# Designing a minibinder against a Lactiplantibacillus ASCH domain-containing protein

Target sequence: MPTIKDYYLPKRPTLLFSLHPEPTQAIINGTKILEYRRRFFARPFQAFVYTTGDNGGIQLFLRCDQGLQLVPEQLALVGALLQHDAPTTTAAYFEGAKAGLALPITAFTTLPNIPLAQLRRQFENFVTPRSYVFLDQPDRQAQLDWLLTQPCESLTILDWRKRYAALATLLQK

Starting binder, 71 residues: MFTLESLLRSPRFKRLLRRFMRQRRRIARRARRRGLKLRPSSYFDNSDYFDPAAVAYYDSNGTPYPLSEFE

The two are predicted to dock like this:
């Protein structure tokens, strides 16, 4: 059985950030390949994802490529075309912002859920991030080392070439 | 190779974008005529996290109206 360390890229920035249960499940189901943020780390990264809610915890590890700054209408339309998000909802969420950040998800794996209570027992000062934190800093190395030992599923690679090819056909009509 | 940048540059995407921007202006006008306001992004929590479930137009009593009512 693989561990997260088997898929870990030592030179890639390593984050911890939060998602609600619905977008977490959408990534796992393959229906969500783009994450939106008003502000975020924009370079390529890998991350553990803390899923919020009563039954939340860390259950997802993913990779994102270079973030792309888009105006809200562009972001909304791209999300609708790539993952069937409601474009009026996305644009309204970013109302008043000059731009949002689109984060393309390129790979993910899942692990057995590590609930908040276990994380706090394991690491006295564990906190859930409001935006994100880096795990690859000295003061969090023990957390990262432990997370890297966790068992996980085989890495799922998201095929952006196939998705773009389907859109190219649609857009040429 | 087809990329996100090339999608944004395509003539068809630009046409869809213009059509979408017109739709957004119509939705905003319809909601404004009813005295409704889209709450600003700071109302949806100070996190950078996207939460589509919180997005709606609101009347002065705080009653939410989904965006689909104005499409």

The site on the target includes a largely hydrophobic helical surface (Leu77, Val78, Leu81, Tyr164, Leu171), the acidic Glu73 and Glu95, the helical stretch from Pro87 to Tyr93, and strands and loops around His20 and Arg38. All structures and binding effects here are model predictions, so experiments might show otherwise.

Each mutant is built on and compared with the reference, the best design so far. Mutations always refer to binder residues.

## Asp48Phe

Problem: Binder loop residue Asp48 only grazes target Tyr36 to Arg39 and Ser131. Does Asp48Phe show enhanced predicted affinity over the reference?

Solution: No, comparable, so the reference stays. Phe48 rests against target Arg130 and makes a backbone hydrogen bond to Arg37. Binder Tyr49 loses touch with target Leu19, perhaps offsetting these gains.

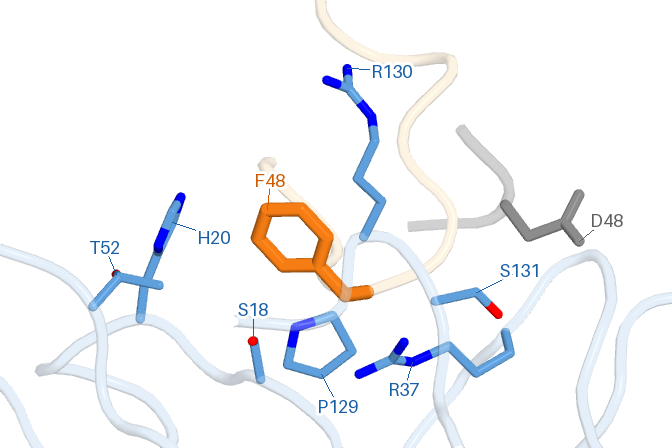
Asp48Phe near target Arg37, Arg130 and Ser131, with the old binder overlaid on the new pose (old side chain gray, new orange, target blue). These views use one predicted model apiece and draw its polar contacts as dashes; the discussion ignores those that don't recur across predictions.

## Tyr49Glu

Problem: Binder loop residue Tyr49 lies against target Leu19 and His20, with a backbone hydrogen bond to Tyr93. Is Tyr49Glu a weaker or stronger partner?

Solution: Apparently neither, by prediction, and it is set aside. Glu49 keeps those contacts and adds hydrogen bonds to the side chain and backbone of target His20. These may just compensate for the lost ring.

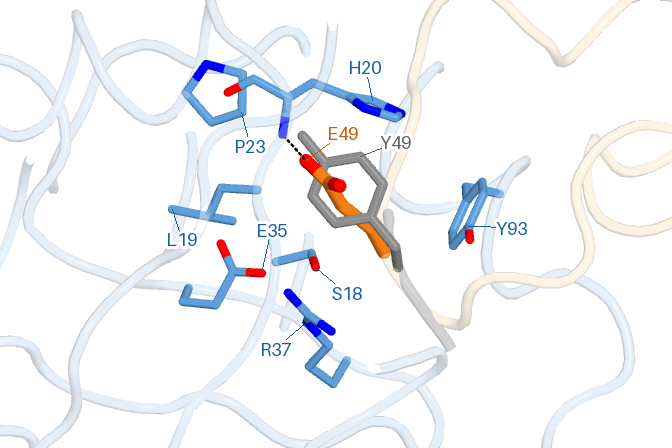
Tyr49Glu beside target Leu19, His20 and Tyr93.

## Thr3Met/Arg12Gln/Phe20Trp

Problem: In the binder's first helix, Thr3 brushes target Tyr164. In its second, Arg12 touches target Leu171 and hydrogen-bonds to the Lys173 backbone, while Phe20 meets target Glu73, Ala76, Pro87, Thr88 and Ala91. How do these three mutations affect recognition?

Solution: Predicted recognition suffers greatly, and the reference stands. The mutant cannot be placed reliably on the target. Tryptophan may be too bulky, or the arginine's hydrogen bond may be missed, but no single mutation can be blamed.

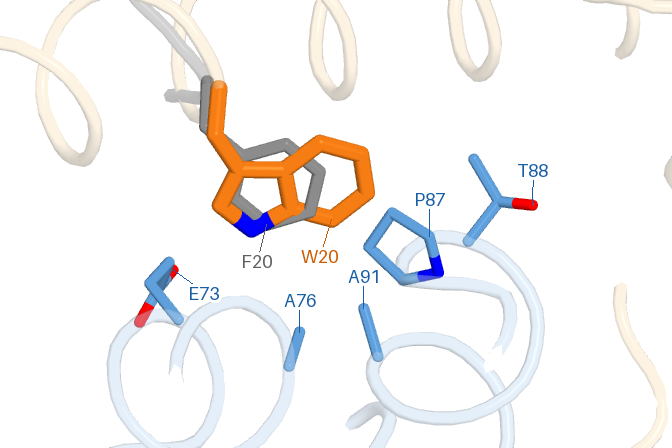
Phe20Trp among target Glu73, Ala76, Pro87, Thr88 and Ala91.

## Leu7His/Gln23Lys/Phe50Ile

Problem: The binder's helical Leu7 and Gln23 touch target Leu171 and, faintly, Thr88, respectively. Its loop residue Phe50 nestles against target Tyr36, Thr90 and Tyr93. Does this mutant show enhanced affinity?

Solution: No, predicted affinity is diminished, and the mutant is dropped. His7 touches target Tyr164, Leu167, Ala168 and Leu171 and hydrogen-bonds to the Tyr164 backbone. Lys23 makes no lasting contact, and Ile50 retains only target Tyr93. Burying a polar histidine and removing an aromatic ring are both plausible costs, though neither is tested alone.

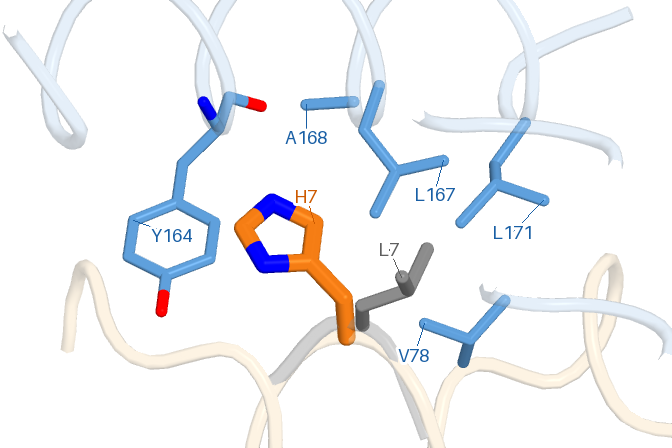
Leu7His beside target Tyr164, Leu167, Ala168 and Leu171.

## Met1Gln

Problem: At the binder's N-terminus, Met1 leans on target Arg161. Is Met1Gln a weaker or stronger partner?

Solution: Neither, the prediction suggests, so Met1 remains. Gln1 hardly reaches target Arg161, implying that this terminal contact contributes little.

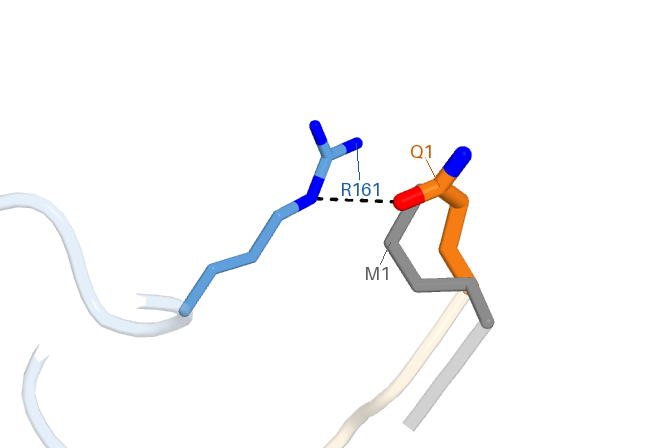
Met1Gln near target Arg161.

## Asp51Val

Problem: Binder loop residue Asp51 sits against target His20. What does Asp51Val do to recognition?

Solution: Recognition is predicted to suffer, and Asp51 stays. Val51 still touches target His20, while binder Tyr49 trades contact with target Leu19 for a hydrogen bond to Ser18. The contacts offer no clear explanation, though aspartate may better suit the histidine or the loop's shape.

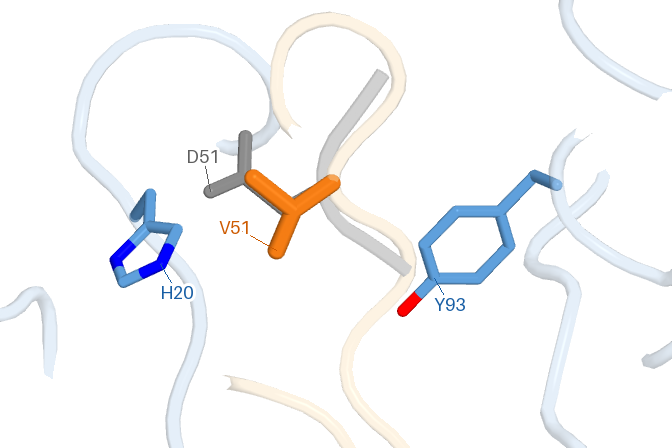
Asp51Val with target His20 and Tyr93.

## Phe20Leu

Problem: Phe20, in the binder's second helix, contacts target Glu73, Ala76, Pro87, Thr88 and Ala91. Does Phe20Leu show enhanced affinity?

Solution: Yes, predicted affinity is enhanced, and this mutant becomes the reference. Leu20 keeps only target Glu73, Pro87 and Thr88. However, binder Phe13 now reaches target Gln74 and Leu171, and binder Gln23 settles against target Thr88. The smaller side chain probably lets the helix seat better, which is consistent with the poor result for the mutant containing Trp20.

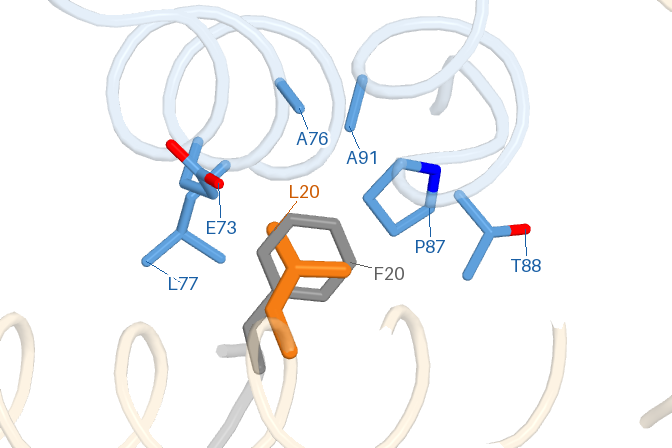
Phe20Leu among target Glu73, Leu77, Pro87 and Thr88.

## Phe2Ala

Problem: Phe2, in the binder's first helix, lies on target Tyr164 and Ala168. Is Phe2Ala a weaker or stronger partner?

Solution: It appears to be neither in the model, and the reference is unchanged. Ala2 touches only target Tyr164, so the ring seems dispensable.

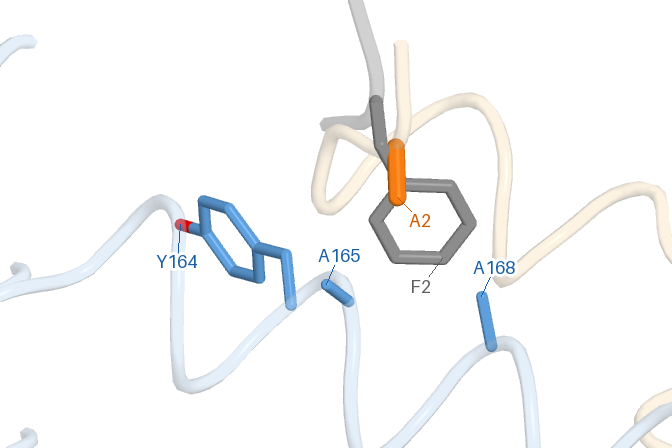
Phe2Ala beside target Tyr164 and Ala168.

## Phe2Ala/Leu17Glu/Tyr49Glu

Problem: Binder Phe2 touches target Tyr164 and Ala168. Binder Leu17, in the second helix, meets target Glu73, Gln74 and Leu77, and binder Tyr49 now meets target Leu19, His20 and Pro23. How does mutating all three affect recognition?

Solution: Predicted recognition improves, and all three mutations enter the reference. Ala2 keeps target Tyr164, Glu17 keeps Leu77, and Glu49 touches Leu19 and His20, hydrogen-bonding to the latter's backbone. Binder Leu4 also gains target Leu70, while a few other contacts disappear.

Phe2Ala and Tyr49Glu are each neutral alone, the latter on an earlier reference. That points to Leu17Glu or to a combined effect, but Leu17Glu is never isolated and the contacts do not settle it.

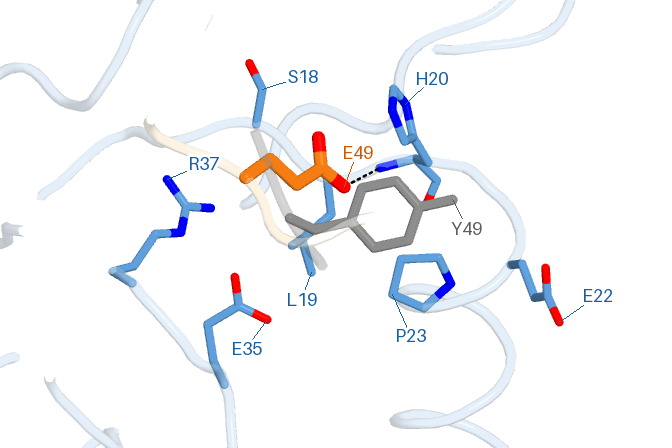
Tyr49Glu near target Leu19, His20 and Pro23.

## Ser47Trp

Problem: Binder loop residue Ser47 has no persistent target contact. Does Ser47Trp show enhanced affinity?

Solution: No, computed affinity is comparable, and Ser47 is retained. Trp47 lies against target Arg39 and Ser131, and binder Glu49 gains a backbone hydrogen bond to target Tyr93. A large ring may gain little from such polar surroundings.

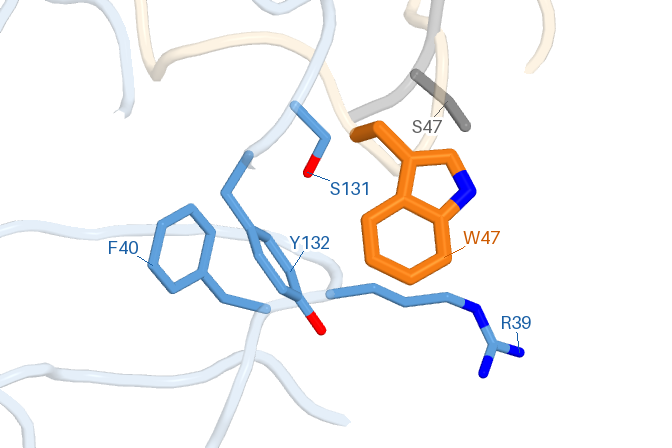
Ser47Trp near target Arg39 and Ser131, with the old binder overlaid on the new pose.

## Phe13Lys

Problem: Phe13, in the binder's second helix, contacts target Gln74, Leu77, Val78, Leu81 and Leu171. Is Phe13Lys a weaker or stronger partner?

Solution: Much weaker, by prediction, so Phe13 stays. No trustworthy bound arrangement emerges. Lysine would put a charge into a hydrophobic hollow with no acidic partner, so the phenylalanine is probably a central anchor.

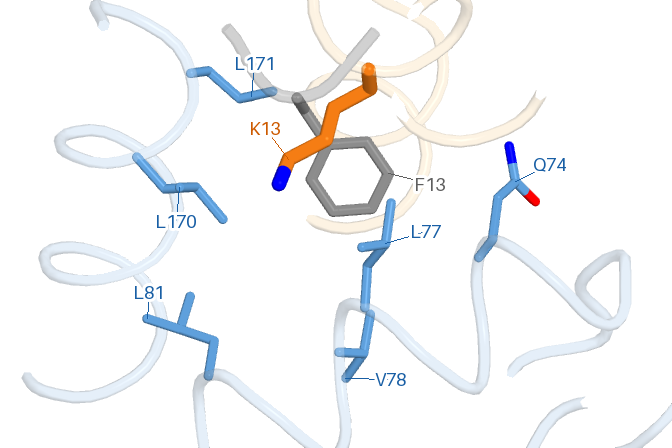
Phe13Lys among target Leu77, Val78, Leu81 and Leu171.

## Phe44Met

Problem: Phe44, in the binder's third helix, touches target Tyr93 in the starting design but has no stable contact in the reference. What does Phe44Met do to recognition?

Solution: Modelled recognition looks essentially the same, and the mutation is not kept. Met44 also stays clear of the target, which likely explains the indifference. A salt bridge appears between binder Asp48 and target Arg38 without evident benefit.

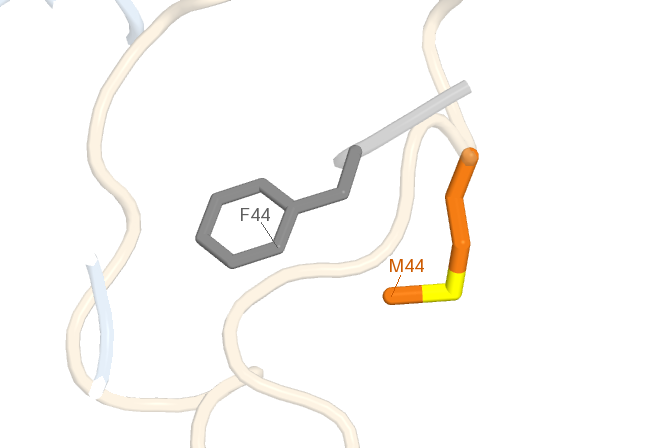
Phe44Met, with the old binder overlaid on the new pose and no target residue near enough to draw.

## Pro40Arg/Tyr43Asp/Leu67Ile

Problem: Binder loop residue Pro40 skims target Arg38, Ala92 and Tyr93. Binder Tyr43, in the third helix, has no regular target contact, and loop residue Leu67 rests on target Thr88. Does this mutant show enhanced affinity?

Solution: No, the prediction is comparable, and the reference holds. Arg40 touches target Tyr93 and hydrogen-bonds to the backbones of Tyr93 and Glu95, but approaches the like charge of target Arg38. Asp43 remains uninvolved, and Ile67 adds target Ala92. Repulsion may cancel the gains, although the individual effects cannot be separated.

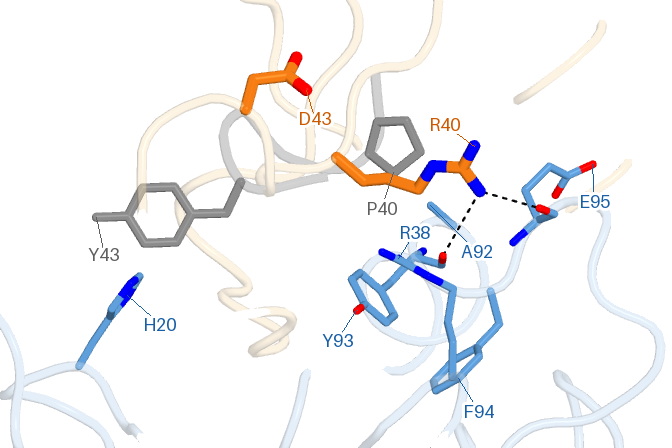
Pro40Arg and Tyr43Asp with target Arg38, Tyr93 and Glu95.

## Ala28Arg

Problem: Ala28, in the binder's second helix, makes no consistent target contact. Is Ala28Arg a weaker or stronger partner?

Solution: Stronger, the model suggests, and it becomes the reference. Arg28 reaches target Glu95 and forms a salt bridge. The long, positive side chain likely helps by adding an interaction without sacrificing another.

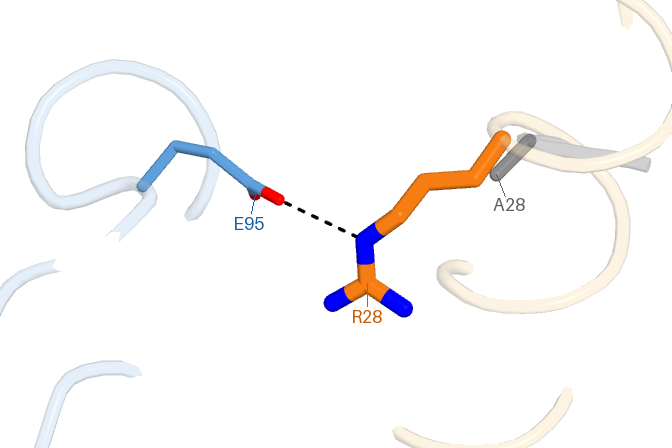
Ala28Arg beside target Glu95.

## Met21Arg

Problem: Met21, in the same binder helix, lies against target Glu73. How does Met21Arg affect recognition?

Solution: Predicted recognition is about the same, so Met21 stays. Arg21 keeps the contact and adds a salt bridge to target Glu73. The cost of stripping water from the charges may offset that attraction.

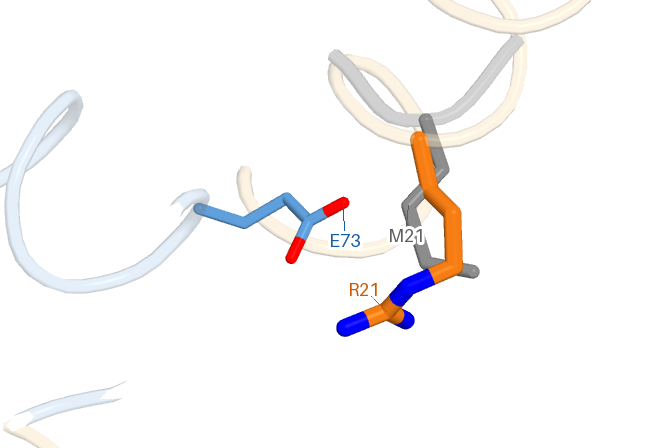
Met21Arg beside target Glu73.

## What the target wants from a binder

The best design carries Phe2Ala/Leu17Glu/Phe20Leu/Ala28Arg/Tyr49Glu. It is predicted to bind far better than the start, with a confidently modelled interface.

Final sequence: MATLESLLRSPRFKRLERRLMRQRRRIRRRARRRGLKLRPSSYFDNSDEFDPAAVAYYDSNGTPYPLSEFE

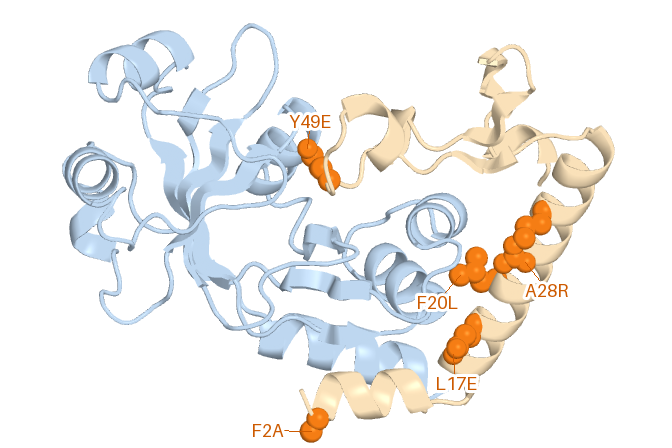
The final complex, with the target pale blue, the binder pale orange and side chains that differ from the start as orange spheres.

The predictions favor hydrophobic side chains on the target's helical surface. Binder Phe13 sits among target Leu77, Val78 and Leu81, supported by binder Leu4 and Leu7 around target Tyr164. At binder position 20, facing target Pro87 and Thr88, leucine is preferred to phenylalanine.

Positive charge suits the acidic patch, where binder Arg24 pairs with target Glu73 and Glu95, and binder Arg28 also pairs with Glu95. In the binder's loop, the favored design has Glu49 and Asp51 beside target His20, and aromatic Phe50 against target Tyr36 and Tyr93.

The predictions argue against lysine at binder position 13 and valine at 51. Tryptophan at 20, glutamine at 12, histidine at 7 and isoleucine at 50 are suspect, though each appears only in a combination. Extra contacts at binder positions 21, 47 and 48 bring no predicted gain, so how well a side chain fits seems to matter more than how much it touches.